# Editing a minibinder against Acidianus UreH

An arginine on a strand of the urease accessory protein UreH from Acidianus gave this site its character. It formed a salt bridge and hydrogen bonds with a 63-residue minibinder while lying against one of the binder's aromatic rings.

Target sequence: MRTNGIIEREGPLNAFLFGETIMIANPSEVLAHNDYLEIQVESEGNIIVEDQAFTKISSKSNIKIKVEGRGKRINWLLHPYLFYNDSSAEITNKFFLNEGKIVEAYILGRKMHKEKFSSGKIRSVTEIYVDGKLLIYDVFRVDGDSFKDKNLMGKEGLLAVYTINKKDDFDVKKEVIDGEKVGDKWLEEIYK

Starting binder: KKLKFKNIILEYDEELDAYLPDPDSNEPGDDFINIVIIPNGEDYFYILIVTGDKQKLYKVPIE

Predicted starting complex, target first:
């Protein structure tokens, strides 16, 4: 009776199951206004979660995203989030697993369109549990243009990759990179 | 109970049994953007501080 489940709360979010892979689709690719997105995936075994495109968080929005994944092995391979200037988001991710790969990628502003992220508020917390105990607690927070301080960040892109083989054998890679390079670097990580 | 390490203020979370940052804090001197806490028992934990192109891992004692 169970298997994988996804709970959609606002916006046109769909899921497609193919073996161990869950493909999440948002036809508009945009979160706007006060959209609330909740994704819950649970499996007794292995799951791979992918989506088809960048998630765009529009200007003047106030978004809430809650993700919970439970499985033996979880590969969480969503495309980057693109935060437009003057967007606000509260993001919470919780993963309960024995092993897996969690990839998170964020981009502030649209440099190609000469847009700078100068106002807005982002809060992102990721919790990874192994054997019911907290292994990793990741925090990303931005207020307005606070990220421009090179002592705190200094660039527009963030890429985090958590590779977990077991409680005592895991790797944490979290880097600040140019916003325009996030897409290519993310693509490299998901094909490893 | 609070613990300060560099420009980061951490509070003990009884439910998670760990010293954790408050992502919504506006306290002066609590000035971080990207960190990762890796709990490790009662005597210390690790904190990864990510700034610019750098990633620095610290072992932080618990008093």
């Amino acid at each position: 009776m169970r298997t994988n489940g996804i709970i959609e709360r606002e916006g046109p979010l769909n899921a497609f199951l193919f073996g161990e892979t869950i493909m999440i689709a948002n036809p508009s690719e945009v979160l706007a206004h006060n959209d609330y997105l909740e994704i819950q995936v649970e499996s007794e075994g292995n799951i791979i979660v992918e989506d088809q495109a960048f998630t765009k968080i529009s200007s003047k929005s106030n978004i809430k995203i809650k993700v919970e994944g439970r499985g033996k092995r979880i590969n969480w391979l969503l495309h980057p989030y693109l935060f437009y200037n003057d967007s606000s988001a509260e993001i919470t991710n919780k993963f309960f697993l024995n092993e897996g790969k969690i990839v998170e990628a964020y981009i502030l502003g649209r440099k190609m369109h000469k847009e700078k992220f100068s106002s807005g508020k982002i809060r992102s917390v990721t919790e990874i549990y192994v054997d019911g105990k907290l292994l990793i607690y990741d925090v990303f927070r931005v207020d307005g243009d606070s990220f421009k301080d090179k002592n705190l960040m200094g660039k527009e892109g963030l890429l985090a990759v958590y590779t977990i083989n077991k409680k005592d054998d895991f790797d944490v890679k979290k880097e600040v990179i140019d916003g325009e390079k996030v897409g290519d670097k993310w693509l490299e990580e998901i094909y490893k | 109970k609070k613990l300060k390490f560099k420009n980061i203020i951490l509070e003990y979370d009884e439910e998670l049994d760990a010293y954790l940052p408050d992502p919504d804090s506006n306290e002066p001197g609590d000035d971080f953007i990207n960190i990762v806490i890796i709990p490790n028992g009662e005597d210390y934990f690790y904190i990864l501080i990510v700034t610019g192109d750098k990633q620095k891992l610290y072992k932080v004692p618990i008093e």

All structures and binding effects described here were computed, and none was measured.

That arginine was target Arg141. Binder Ile33, Ile35 and Ile37 paired backbone to backbone with target Arg141, Val139 and Tyr137, respectively, laying the binder's fourth strand alongside the target's. Other binder residues reached the target loop around Leu152 and the strand carrying Lys174. Each mutant was made from, and compared with, the best design so far, called the incumbent.

## 1. A18E and D24Q

The mutant carrying A18E and D24Q was level with the incumbent by the score and was not kept. Binder loop residue Asp24 had formed a salt bridge with target Arg123, whereas neutral glutamine only rested against it. In the binder's third strand, Ala18 had grazed target Leu134, and glutamate found no steady partner. The salt bridge therefore appeared dispensable, unless the edits offset each other.

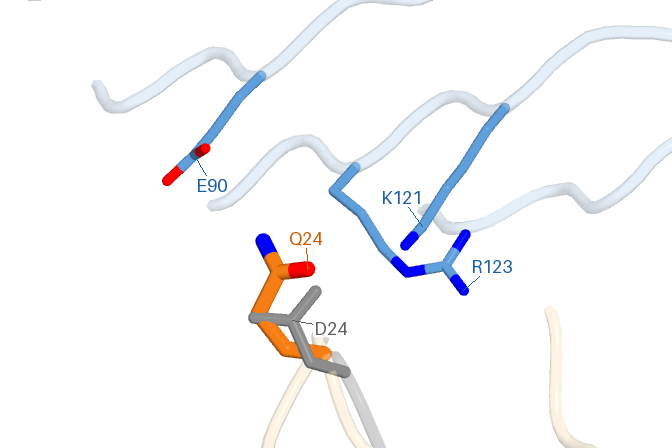
D24Q is shown near target Glu90, Lys121 and Arg123, with the old side chain gray, the new one orange and target residues blue. Dashes in these pictures mark polar contacts in a single prediction; a bond that most other predictions lack is treated as absent in the text.

## 2. I33V and D53N

Together, I33V and D53N were inferior by the score, and the incumbent stayed. Binder Ile33, just before the fourth strand, had nestled against target Phe140, Ser146, Phe147, Leu152 and Met153. Valine, one carbon smaller, kept the backbone bond but no longer reached Ser146 or Phe147. Binder loop residue 53 lost its negative charge beside target Lys155, still brushing it and now also Val176. Either reduced packing or lost electrostatic attraction could have been responsible.

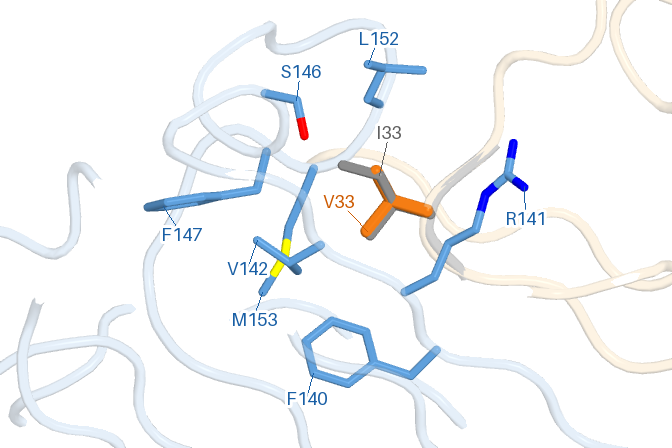
I33V is shown among target Phe140, Ser146, Phe147, Leu152 and Met153.

## 3. D17N

D17N left the score essentially unchanged and was set aside. Neither aspartate nor asparagine at this third-strand binder position made steady contact with the target, which probably explained why the charge mattered little. Elsewhere, binder Gln55 lost its hydrogen bond to the backbone of target Lys174 without evident cost.

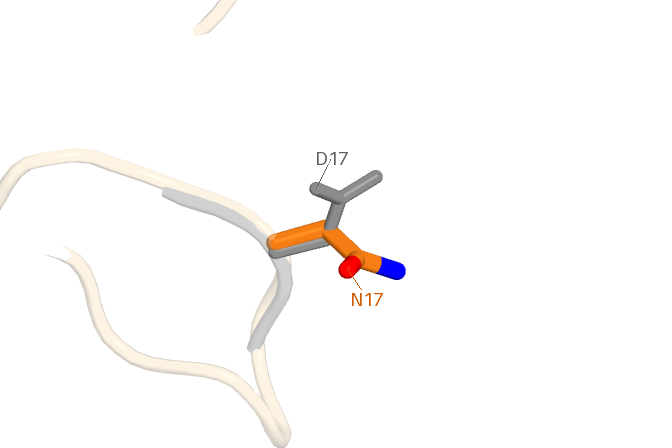
D17N is shown with no target residue near enough to draw.

## 4. D53N and Q55F

By the score, D53N with Q55F was far inferior, and both edits were dropped. Gln55, in the binder's sixth strand, had lain against target Lys174 and hydrogen-bonded to its backbone. Phenylalanine, whose ring cannot make that bond, only skimmed Lys174 and Val172. Binder Asn53 had no steady contact, and binder Val36 parted from target Val172. Since mutants 1 and 3 had lost the same hydrogen bond harmlessly, poorer packing or the missing Asp53 charge seemed likelier causes.

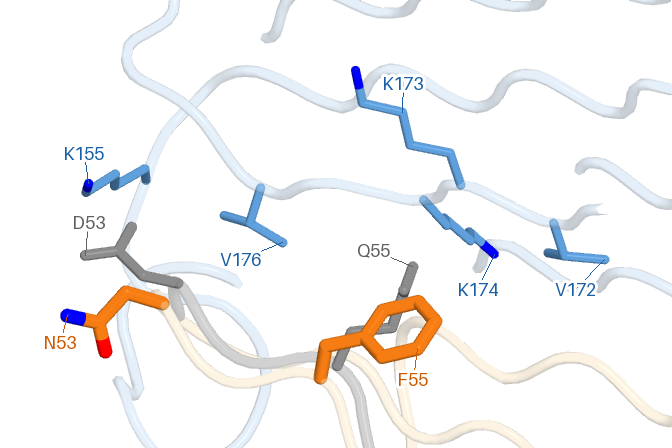
Q55F and D53N are shown with target Lys155, Val172, Lys174 and Val176.

## 5. N7A and V50T

The N7A and V50T mutant was discarded as far inferior by the score. Binder loop position 7 had no steady contact before or after. Val50, in the fifth strand, had pressed against target Lys174 and Glu175, and threonine retained only Lys174. Binder Asn34 also lost its packing against target Phe140 and Lys174. Replacing a methyl group with a hydroxyl may have disturbed this patch, although an effect of N7A on the binder's fold could not be excluded.

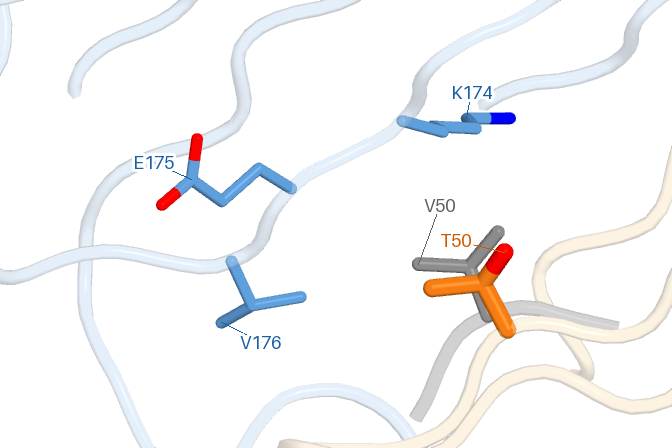
V50T is shown beside target Lys174, Glu175 and Val176.

## 6. F32L

F32L roughly tied with the incumbent by the score and did not replace it. Binder Phe32 had rested on target Val139 and Arg141, while leucine instead met Phe147 and Met153. The binder loop rearranged its contacts, with Asp31 leaving target Leu152 and gaining backbone hydrogen bonds with Asp143 and Ser146. These gains may have balanced the losses around Arg141.

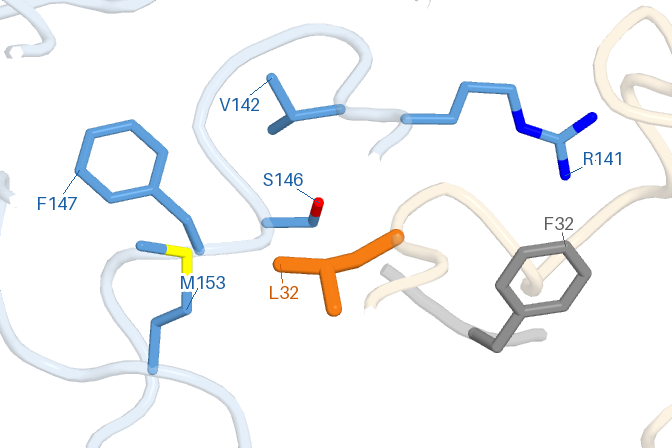
F32L is shown near target Arg141, Phe147 and Met153, with the old binder laid onto the new pose.

## 7. I33G

The score registered no real difference for I33G, so isoleucine stayed. Glycine gave up all the side-chain packing of binder Ile33 but preserved the backbone bond with target Arg141. New hydrogen bonds, from binder Pro23 to target Arg141 and binder Asn34 to target Leu152, may have compensated, though binder Asp30 lost its salt bridge. This tolerance argued against blaming mutant 2 simply on a smaller side chain.

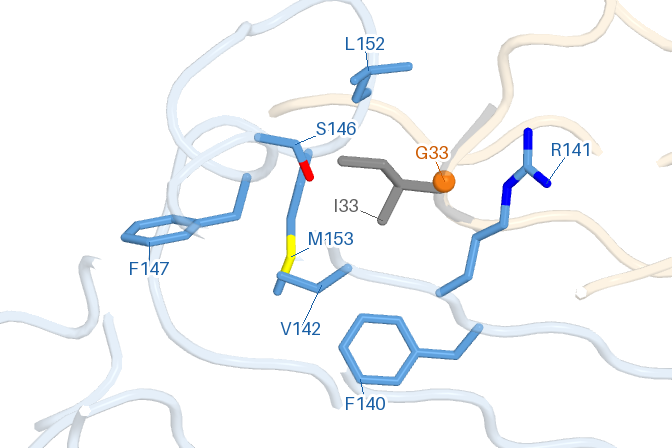
I33G is shown with target Phe140, Arg141, Phe147, Leu152 and Met153.

## 8. I37V

I37V proved superior by the score, and this mutant became the incumbent. Both residues at this fourth-strand binder position made the same backbone bond with target Tyr137. Elsewhere, binder Leu20 gained contact with target Leu134, and binder Asp31 left target Leu152. Valine keeps the branching that suits a strand with less bulk, so it may have fitted more easily. The contacts did not settle the matter, since the Leu20 contact had also appeared in neutral mutants.

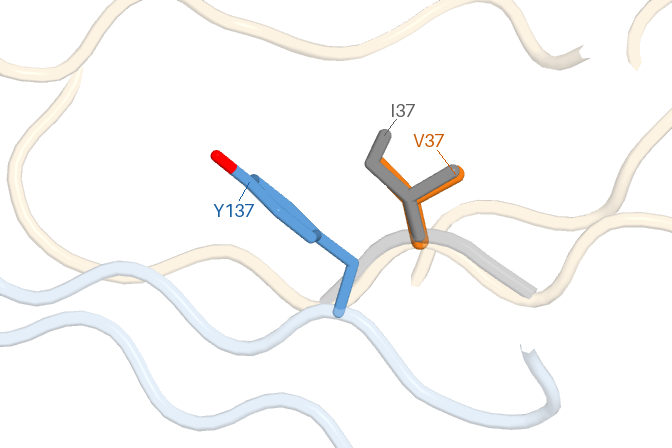
I37V is shown next to target Tyr137.

## 9. G52Q and D53Q

Adding G52Q and D53Q gave a mutant inferior by the score, and neither edit was retained. Binder Gln52 kept glycine's backbone bond with target Met153 and added packing against Lys150, Gly154, Lys155 and Val176. Binder Gln53 grazed target Lys150 in place of Lys155. More contact was thus no guarantee of better predicted binding. The loop may have needed glycine's backbone freedom, or aspartate's charge near these lysines.

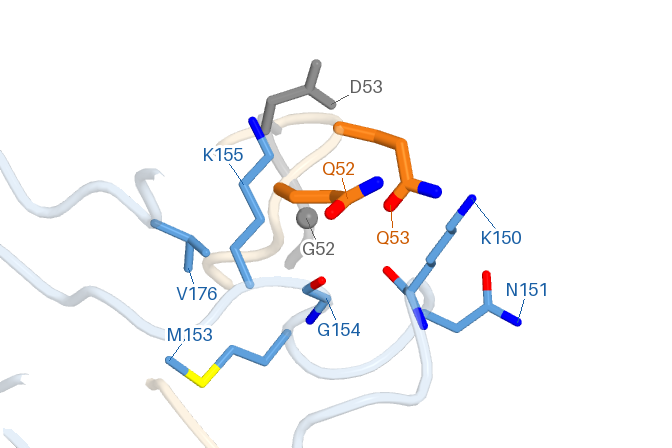
G52Q and D53Q are shown with target Lys150, Met153, Gly154, Lys155 and Val176.

## 10. P21M and I35M

P21M and I35M came out about even by the score and were not carried forward. Binder loop residue Pro21 had sat against target Tyr137 and Val139, and methionine traded that for a backbone hydrogen bond to Tyr137. Binder Met35 maintained the strand pairing with target Val139, an interaction that uses no side-chain atoms. Gains and losses in the neighboring binder loop apparently cancelled.

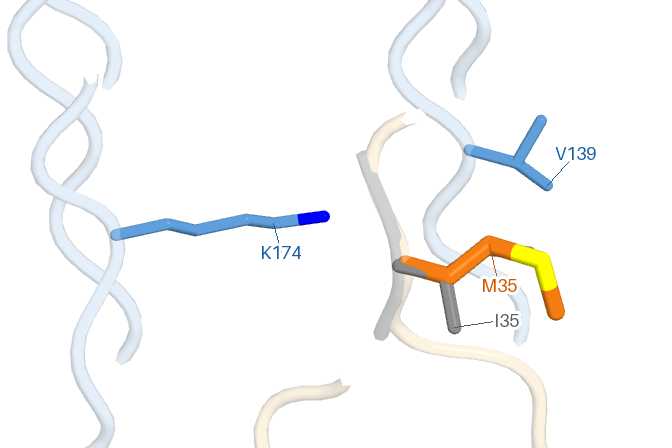
I35M is shown with target Val139 and Lys174.

## 11. F32W and I35V

With F32W and I35V, the mutant was superior by the score, and both edits joined I37V in the incumbent. Binder Trp32 lay against target Val139 and Arg141 as phenylalanine had, and binder Val35 kept the backbone bond with Val139. Binder Pro23 gained contact with target Val139 and binder Asp31 regained target Leu152, while binder Val36 left target Val172. The broader ring may have covered the arginine better, or valine may have suited the strand, but neither edit was tested alone.

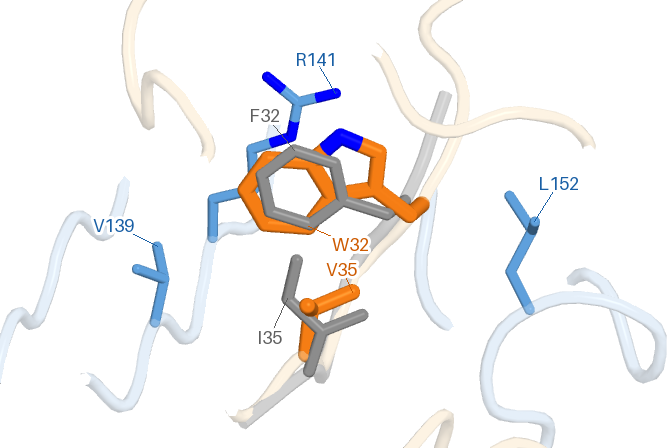
F32W and I35V are shown with target Val139, Arg141 and Leu152.

## 12. D31N and V35I

D31N combined with V35I was comparable to the incumbent by the score and was not adopted. Binder residue 31 touched target Leu152 with or without its charge. Binder Ile35 paired with target Val139 as valine had, and binder Pro23 lost contact with target Val125. Restoring isoleucine at little apparent cost hinted that Trp32 had driven the preceding gain, though D31N clouded the comparison.

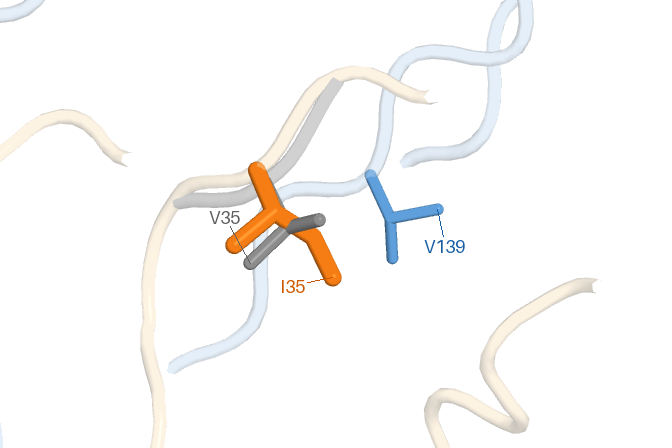
V35I is shown beside target Val139.

## 13. S25Q and N34D

The pair S25Q and N34D was far inferior by the score and was rejected. Asn34, in the binder's fourth strand, had contacted target Phe140, Leu158 and Lys174, hydrogen-bonding to the lysine. Aspartate made a salt bridge with Lys174 but sat close to the like charge of target Asp138. Repulsion in partly hydrophobic surroundings plausibly outweighed the bridge. Binder loop residue 25 went from grazing target Arg141 to a backbone hydrogen bond with it, while binder Asp22 lost its own.

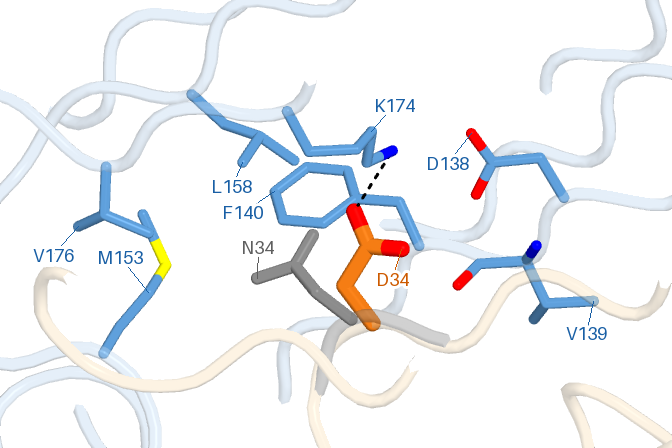
N34D is shown among target Asp138, Phe140, Leu158 and Lys174.

## 14. N7M and V37I

N7M with V37I was inferior by the score, leaving the incumbent in place. Binder Asn7 had lightly touched target Leu152, and methionine made no steady contact. Binder Ile37 kept the backbone bond with target Tyr137, but binder Leu20 and Ile33 lost target Leu134 and Ser146, respectively. The result agreed with the advantage of valine in mutant 8, although N7M may have contributed.

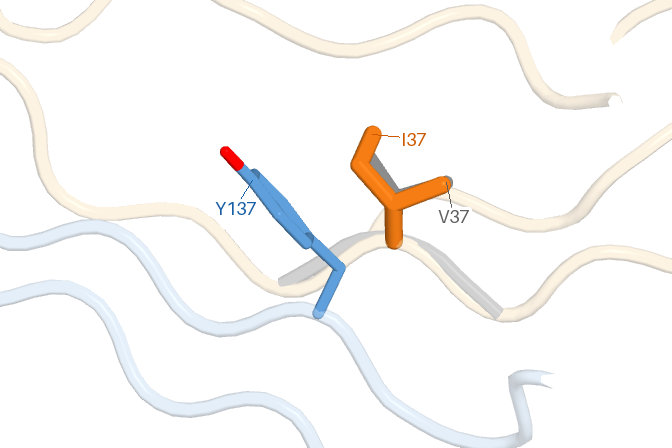
V37I is shown next to target Tyr137.

## 15. N34D

On its own, N34D was inferior by the score and was not kept. Binder Asp34 again bridged to target Lys174 while close to Asp138, and this time it lost asparagine's packing against Phe140 and Leu158. This supported the inference that a negative charge suited the position poorly. The larger decline in mutant 13 suggested that S25Q had added harm in that combination.

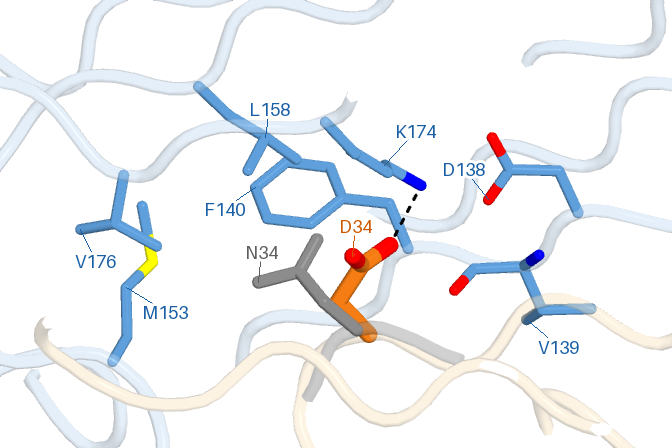
N34D is shown with target Asp138, Phe140, Leu158 and Lys174.

## The final design and what UreH wanted

The best design was mutant 11, which carried F32W, I35V and I37V. It was superior to the start by the score, and its interface was predicted with confidence.

Final binder: KKLKFKNIILEYDEELDAYLPDPDSNEPGDDWINVVVIPNGEDYFYILIVTGDKQKLYKVPIE

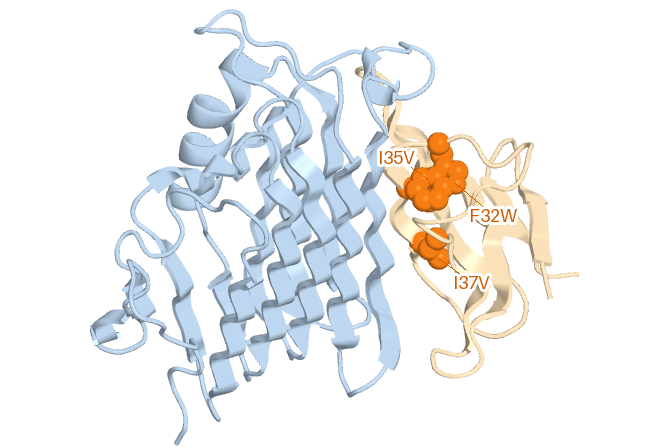
The final complex is shown with the target pale blue, the binder pale orange and side chains that differ from the start as orange spheres.

The predictions favored backbone pairing from binder positions 33, 35 and 37 to target Arg141, Val139 and Tyr137. Valine was preferred to isoleucine at 37, position 35 appeared tolerant, and 33 accepted even glycine. They also favored a neutral amide at binder position 34, near target Asp138 and Lys174, and probably a large aromatic ring at 32 against target Val139 and Arg141.

The clearest thing to avoid was aspartate at binder position 34, despite its salt bridge. On the less certain evidence of paired edits, the predictions favored keeping the binder's hydrophobic Val50 and polar Gln55 against target Lys174, along with its flexible Gly52 and acidic Asp53. Every mutant that replaced Asp53 was inferior, although that residue made only slight contact and was never edited alone.